# A nanobody against Paraburkholderia glutamyl-tRNA amidotransferase

The target is glutamyl-tRNA amidotransferase from Paraburkholderia.

Target sequence, possibly a single domain of the protein: MTDSRSRSASTMRRDQRYQPHTTDSYRSPARVQGGTGCRECGAVYENGRWTWSANAEHTSQLVCPACRRILEHAPAGELWLESGAYLVAHHDEVVSLLRHESANEEKRHALERLMNIEEEAEGIRVTTTGPHTLRRLSEALVRAHHGHLSIEYRDGEGVLRARWSRQ

Starting nanobody, numbered sequentially rather than by an antibody scheme: QVQLQESGGGLVQAGGSLRLSCAASGNTSSLYYMGWYRQAPGKEREFVAAIDLKGNTAYADSVKGRFTISRDNAKNTVYLQMNSLKPEDTAVYYCASRSSEYWGQGTQVTVSS

In silico complex, binder last:
């Protein structure tokens, strides 16, 4: 008796695939009417996605996936900035970069937002409502400040995690 | 809620020294990055020095070698020792924490020639 049943739920050989779908509890409901608005942030669901539409009329109201993550403190991305001499010296520049990049991403993708930048004893924890914002922040950080970046994704957590450091 | 209170400012002759203090009170358990900033009349606020909880420090080029930041975590206090003061160091000095989200009221430093 092999343990392939647990691997076949997450990894596969090409000839035996049966896929339990893991539904992200924070994605949009399967049926959302066009014109539905988020009562928390005002994003509007149109053409299969949430946008920052200028249209004022909403046919119905709910809480969008990004606001649900924010309200429930459930990030989809986490970037850890390790404490060190470089981060102390460039703290304001790094934080400003992250805020600007996340704001730009949010303009283009309504569900991709910065949640928090929290200082901790050993570094700074940055959280996002979507993995795309996390990748954008990580890429911008390395482009501007270099250093060492690692990215990992643990099955079952639904959180993309990155760590950055520079001496 | 955190409150930051600066002290130690005043009038000093060029070449003299001052030691600024920044006492933190309230929920101080999250004060990991602390910094000093300054603002002269008509100028933008600028970074002076920073220190993290582990004692890593950084300084603006204009003050390196003359200013020293330190902290006493038992007292929740951050210090700025300012030596060899120049008239261009004249400013209101602010203590701040956590991406500059908590700010003190400021203390005036005036350096006369």
């Amino acid at each position: 008796m092999t343990d392939s049943r647990s691997r076949s739920a997450s990894t596969m050989r090409r000839d035996q695939r049966y896929q339990p779908h893991t539904t992200d509890s924070y994605r949009s409901p399967a049926r959302v009417q066009g014109g539905t608005g988020c009562r928390e942030c005002g994003a509007v669901y149109e053409n299969g996605r949430w946008t920052w539409s200028a249209n004022a009329e909403h046919t119905s109201q709910l809480v969008c996936p990004a606001c649900r993550r924010i309200l429930e403190h459930a990030p989809a991305g986490e970037l850890w900035l390790e404490s060190g001499a470089y981060l102390v010296a460039h703290h304001d520049e790094v934080v400003s970069l992250l805020r600007h990049e996340s704001a730009n991403e949010e303009k283009r993708h309504a569900l991709e937002r910065l949640m928090n930048i929290e200082e901790e004893a050993e570094g700074i924890r940055v959280t996002t409502t979507g993995p795309h914002t996390l990748r954008r922040l990580s890429e911008a950080l390395v482009r501007a400040h270099h250093g060492h970046l690692s990215i990992e994704y643990r099955d079952g957590e639904g959180v993309l995690r990155a760590r950055w450091s520079r001496q | 809620q955190v409150q930051l209170q600066e002290s130690g400012g005043g009038l000093v002759q060029a070449g003299g020294s001052l030691r600024l203090s920044c006492a933190a009170s309230g929920n101080t358990s999250s004060l990991y990055y602390m910094g000093w900033y300054r603002q002269a009349p008509g100028k933008e606020r600028e970074f002076v020095a920073a220190i993290d909880l582990k004692g890593n420090t950084a300084y603006a080029d204009s003050v390196k070698g003359r200013f020293t930041i330190s902290r006493d975590n038992a007292k929740n206090t951050v210090y700025l020792q300012m030596n060899s003061l120049k008239p261009e160091d004249t400013a209101v000095y602010y203590c701040a924490s956590r991406s500059s989200e908590y700010w003190g009221q400021g203390t005036q430093v005036t350096v006369s020639s």

All structures here are computed, and every effect on binding is estimated from the modelled interface rather than measured.

## 1. A50L

The change A50L, in the binder's CDR2, leaves predicted affinity about the same. Ala50 only grazes target Val88, whereas leucine rests against both Val88 and His91 in a helical part of the target. Meanwhile binder Tyr33 loses its hydrogen bond to target Ser83, and binder Asn56 loses contact with target Gly84. The gains and losses may cancel. The starting nanobody remains the template, the best design so far and the one to which changes are made.

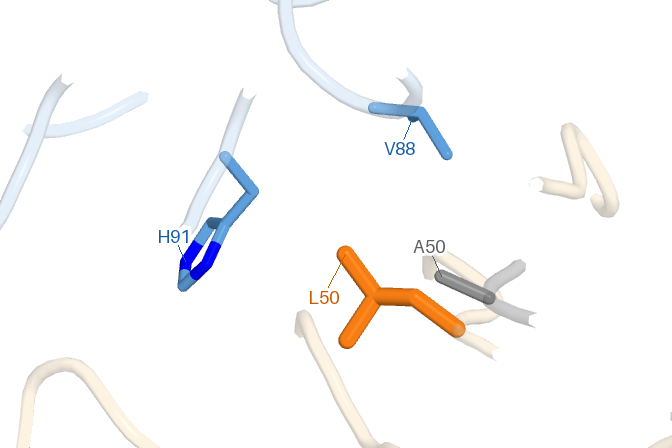
A50L beside target Val88 and His91, with the old side chain in gray, the new one in orange and the target's residues in blue. The close-ups each come from a single predicted structure, whose polar contacts are dashed; the text counts only contacts that most of the models share.

## 2. S99R

With S99R in CDR3, the design is predicted to bind worse. Ser99 makes a backbone hydrogen bond to Glu119, on a strand of the target, but the arginine design cannot be placed reliably. A positive side chain might seem a natural partner for glutamate, yet a nearby opposite charge does not guarantee a salt bridge.

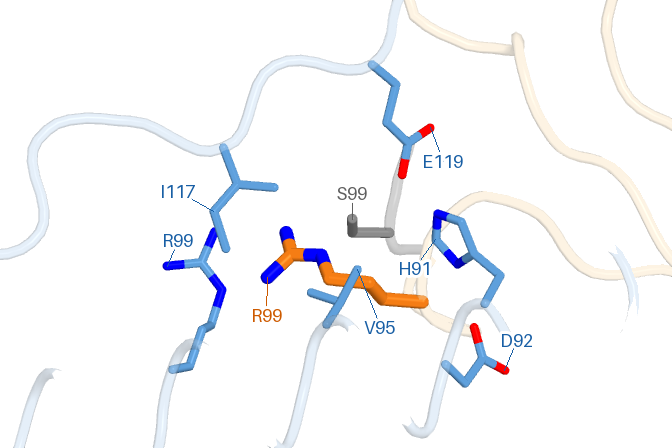
S99R in the binder, with the target's His91, Asp92, Val95, Arg99, Ile117 and Glu119.

## 3. S99E

Predicted affinity decreases with S99E. The new glutamate touches target Glu119, but the backbone hydrogen bond made by serine is gone and like charges now lie close together. Both the repulsion and the missing bond are plausible costs, and the template keeps Ser99.

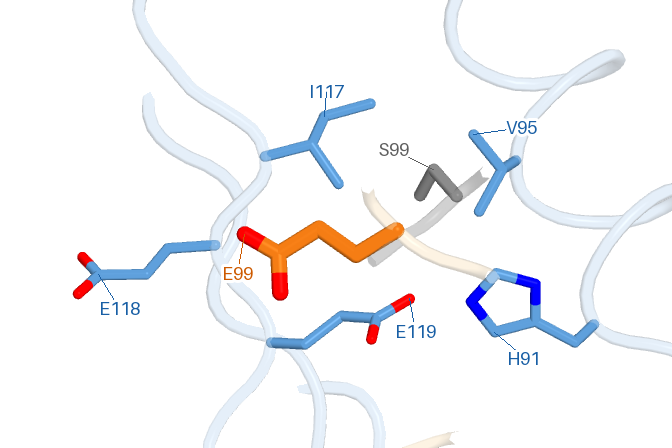
S99E among target His91, Val95, Ile117, Glu118 and Glu119.

## 4. Y33F and R98Y

A design combining Y33F in CDR1 with R98Y in CDR3 is predicted to bind worse. In the template, Tyr33 forms a hydrogen bond with target Ser83 and lies against Val88, His91, Glu119 and Ile124, bridging helix and strands. Binder Arg98 also touches target Glu119. The new complex is too uncertain for its contacts to be read, and this design alone cannot show which change is responsible.

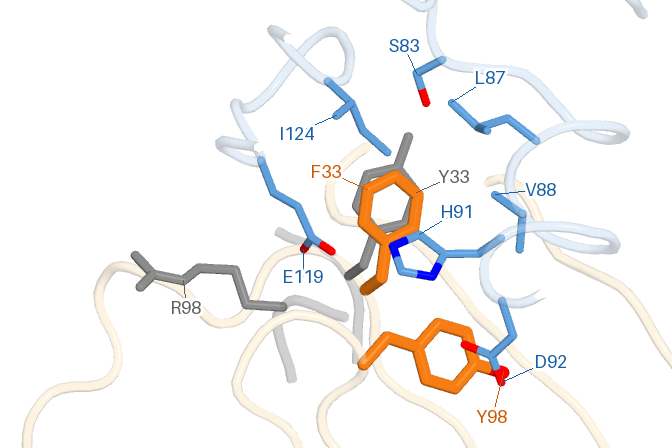
Y33F and R98Y with target Ser83, Leu87, Val88, His91, Asp92, Glu119 and Ile124.

## 5. Y33V

On its own, Y33V decreases predicted affinity. No dependable binding geometry emerges for this design. Valine is hydrophobic but short and branched, so it probably cannot span the distance from target Val88 to Glu119 and Ile124 as the aromatic ring does.

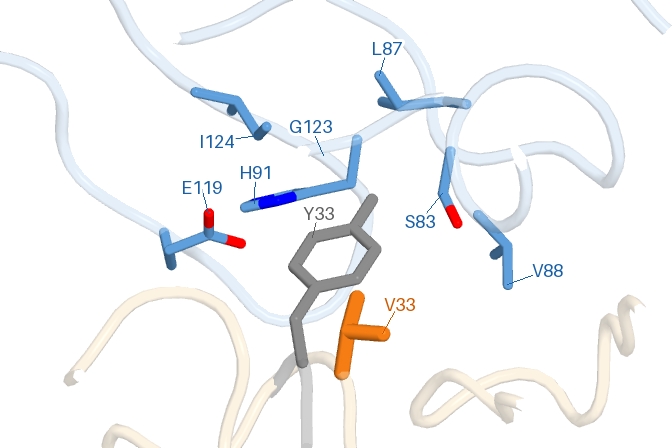
Y33V surrounded by target Ser83, Leu87, Val88, His91, Glu119, Gly123 and Ile124.

## 6. D52E and A58L

When D52E and A58L are made together in CDR2, predicted affinity decreases sharply. Asp52 hydrogen bonds to target Ser83 and touches Val88, while binder Ala58 sits against target Val88 and Ala89. Both replacements are larger, so crowding near Val88 is a reasonable guess. However, the design's position on the target is uncertain, and the effects of the two changes cannot be separated.

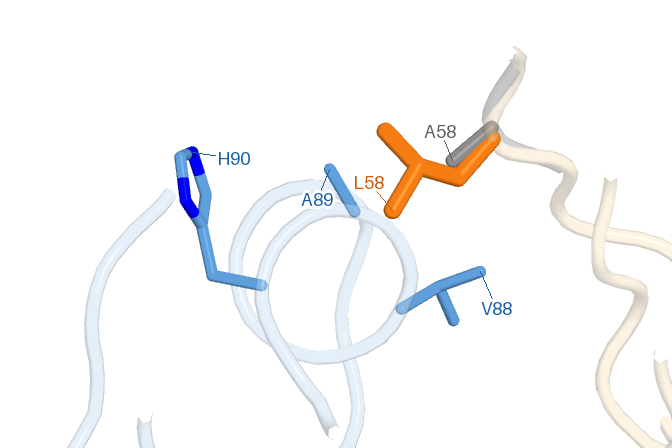
A58L, with the design laid onto the template's pose, beside target Val88, Ala89 and His90.

## 7. N56S

The CDR2 change N56S gives a design that is predicted to bind worse. Asn56 covers target Gly84, Ala85 and Val88, where a loop leads into a helix. Serine keeps only a faint contact with Val88. Since both side chains are polar and uncharged, the likely cost is serine's shorter reach.

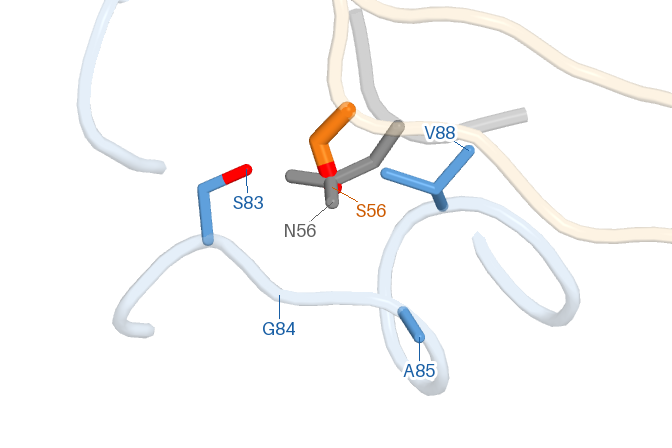
N56S next to target Ser83, Gly84, Ala85 and Val88.

## 8. A50Y

With A50Y, the nanobody is predicted to bind far worse. Alanine's light contact with target Val88 gives way to a complex that cannot be modelled with confidence. Leucine is tolerated here in design 1, which suggests that there is some spare room, but not enough for a rigid ring tipped with a hydroxyl.

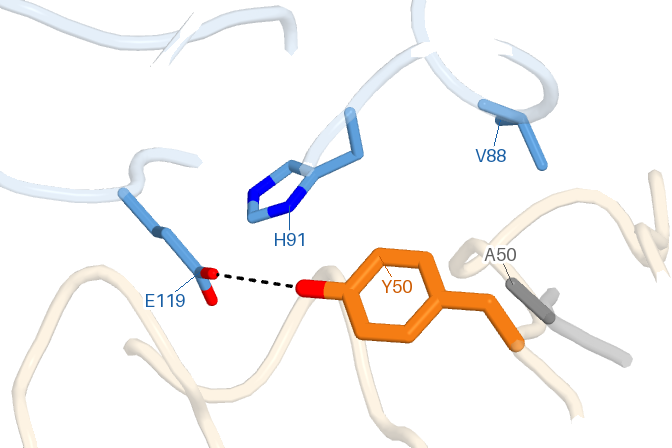
A50Y with target Val88, His91 and Glu119.

## 9. Y32L

Predicted affinity is essentially unchanged by Y32L in CDR1. Like tyrosine, leucine lies along target Glu119, Glu120 and Ala121. It also reaches target Gly123, and binder Tyr33 gains a contact with target Leu87. An aromatic ring thus seems dispensable at position 32, but the added contacts bring no clear benefit, and the template keeps Tyr32.

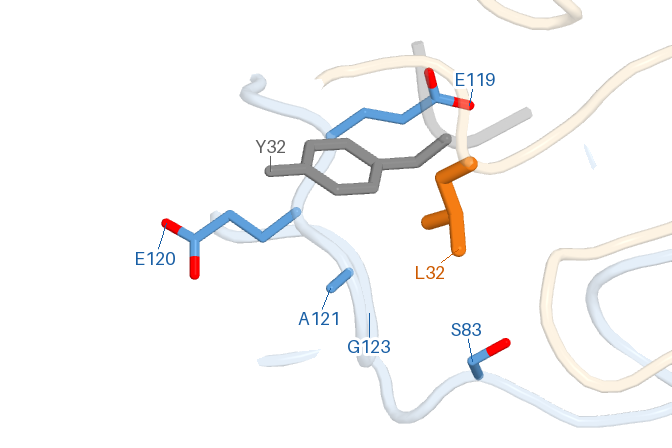
Y32L alongside target Ser83, Glu119, Glu120, Ala121 and Gly123.

## 10. D52P

D52P causes a large decrease in predicted affinity. Proline has no side-chain group to replace the hydrogen bond from Asp52 to target Ser83, and its ring restricts the backbone, which could distort CDR2. Both explanations remain tentative because the design has no trustworthy placement on the target.

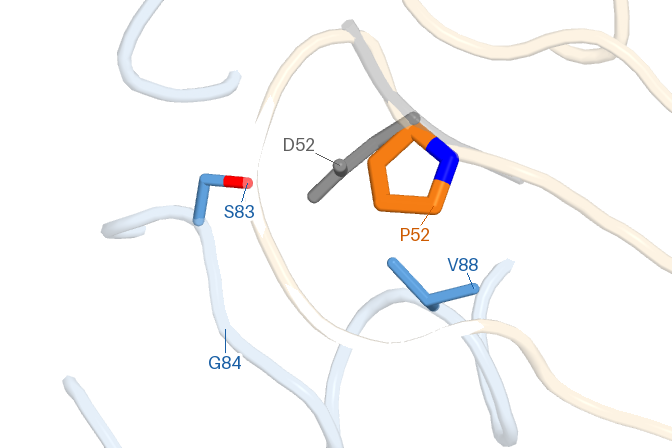
D52P, with the design superimposed on the template's pose, near target Ser83, Gly84 and Val88.

## 11. Y33V and R98S

Pairing Y33V with R98S yields a design predicted to bind worse. Both changes shorten side chains that touch target Glu119 in the template, and the resulting arrangement is poorly defined. Y33V is already unfavorable alone, so this result says little about serine at position 98.

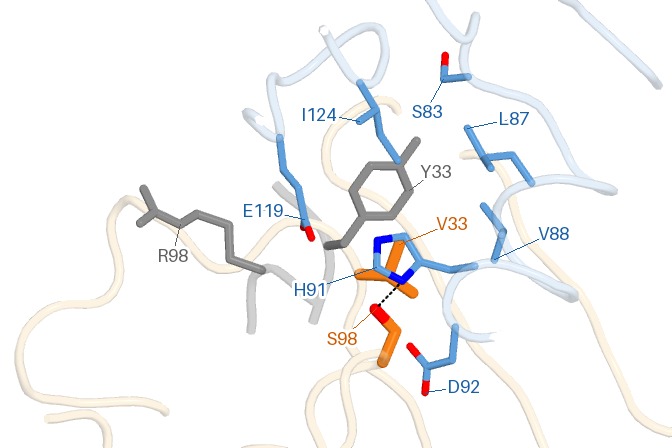
Y33V and R98S with target Ser83, Leu87, Val88, His91, Asp92, Glu119 and Ile124.

## 12. R98N

The single change R98N decreases predicted affinity. Arg98 lies against target Glu119, while the position of the asparagine cannot be established. Arginine's length, its positive charge or both may suit this acidic part of the target. The starting nanobody is still the template.

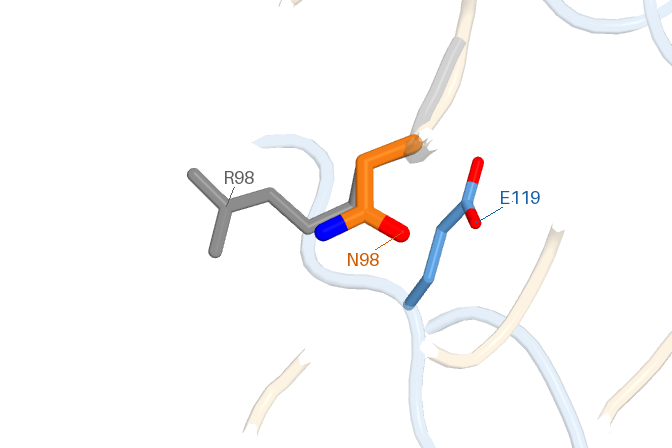
R98N beside target Glu119.

## 13. A58G

With A58G, the design is predicted to bind better. Removing alanine's methyl group reduces its contacts with target Val88 and Ala89 to a light touch, so the contacts do not explain the gain. Glycine may relieve slight crowding or let CDR2 settle differently. This design becomes the template.

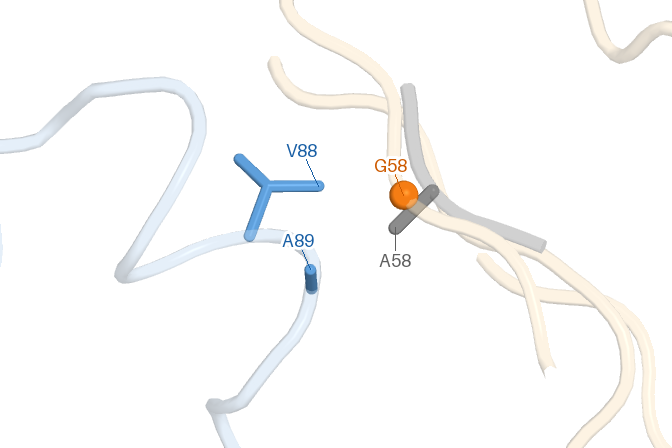
A58G opposite target Val88 and Ala89.

## 14. Y33F

Made alone on the new template, Y33F increases predicted affinity. Losing the hydroxyl removes the hydrogen bond to target Ser83, but the ring keeps its contacts with Val88, Glu119 and Ile124 and adds His91, which Tyr33 does not touch in this template. Binder Ser99 also gains further hydrogen bonding and contact with target Glu119.

The ring appears to matter more than the hydroxyl in this partly nonpolar site. The result also casts suspicion on R98Y in design 4, although that design lacks Gly58. Phe33 joins the template.

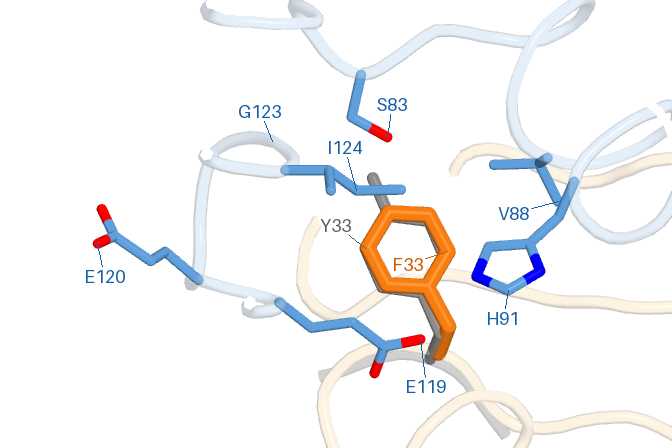
Y33F among target Ser83, Val88, His91, Glu119, Glu120, Gly123 and Ile124.

## 15. S99L

Predicted affinity increases with S99L. Leucine gives up serine's additional hydrogen bond to target Glu119 but preserves the backbone one, and it extends the contact to target Val95, Ile117 and Glu118. Covering the nonpolar side chains of Val95 and Ile117 probably supplies the gain. A preference for a hydrophobic group would also fit the results for charged arginine and glutamate on the earlier template. Leu99 is carried forward.

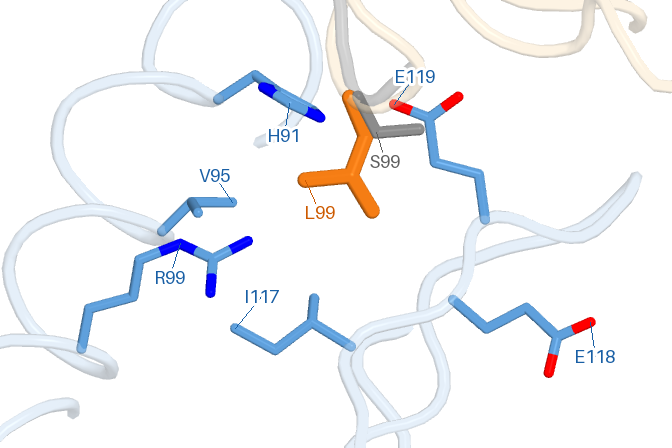
S99L in the binder, with the target's His91, Val95, Arg99, Ile117, Glu118 and Glu119.

## 16. Y32K and K54P

The design carrying Y32K in CDR1 and K54P in CDR2 is predicted to bind better. Lys32 keeps tyrosine's contacts with target Glu119 and Glu120 but no longer touches Ala121. Binder Pro54 meets Ala121 instead, at the price of the salt bridge from Lys54 to target Glu122. Binder Phe33 also gains a backbone hydrogen bond to target Glu119.

Lysine may complement the acidic strand, although no salt bridge appears, and proline may steady CDR2. Neither change is tested alone, so neither can take the credit. Both are kept.

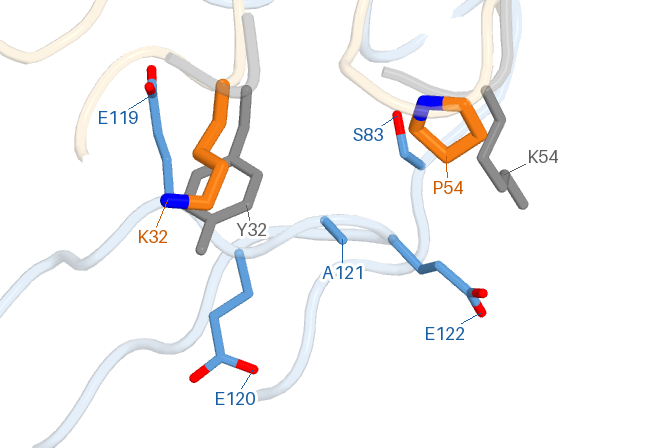
Y32K and K54P with target Ser83, Glu119, Glu120, Ala121 and Glu122.

## The resulting nanobody and what the target favors

Design 16 is the best overall. It carries Y32K, Y33F, K54P, A58G and S99L, and is predicted to bind far better than the starting nanobody, with a confidently modelled interface.

Final sequence: QVQLQESGGGLVQAGGSLRLSCAASGNTSSLKFMGWYRQAPGKEREFVAAIDLPGNTGYADSVKGRFTISRDNAKNTVYLQMNSLKPEDTAVYYCASRLSEYWGQGTQVTVSS

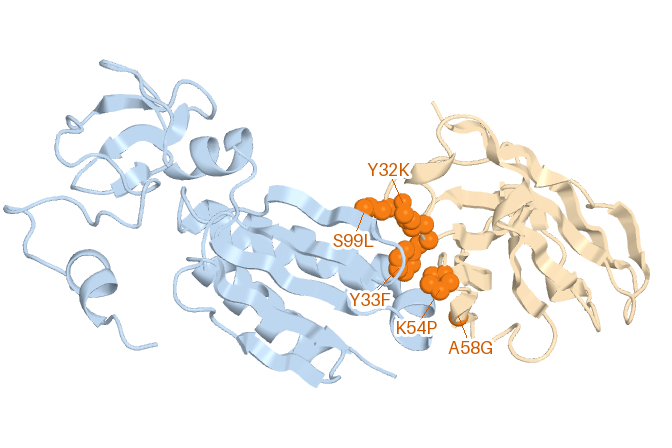
The whole final complex, with the target in pale blue, the binder in pale orange and the side chains that differ from the start as orange spheres.

The predictions favor a binder that bridges the target's helical surface, from Leu87 to Val95, and its acidic strand around Glu119. Binder position 33 sits between them and is best served by an aromatic ring, with phenylalanine preferred to tyrosine. Position 99 favors hydrophobic leucine, which reaches target Val95 and Ile117. Both positions also make backbone hydrogen bonds to target Glu119.

Around this center, the predictions favor keeping binder Asp52 for its hydrogen bond to target Ser83, Asn56 beside target Gly84, and the long, positive Arg98. In the final model, this arginine touches target His91, hydrogen bonds to the backbone of Val88 and forms a salt bridge with Asp92. Binder framework residue Tyr37 also hydrogen bonds to target Asp92, though no design tests its importance. Glycine is preferred at binder position 58, and Lys32 and Pro54 are favored as a pair.

On the binder, the predictions argue against arginine or glutamate at 99, valine at 33, shorter side chains at 56 and 98, and above all tyrosine at 50, proline at 52, or enlarging 52 and 58 together.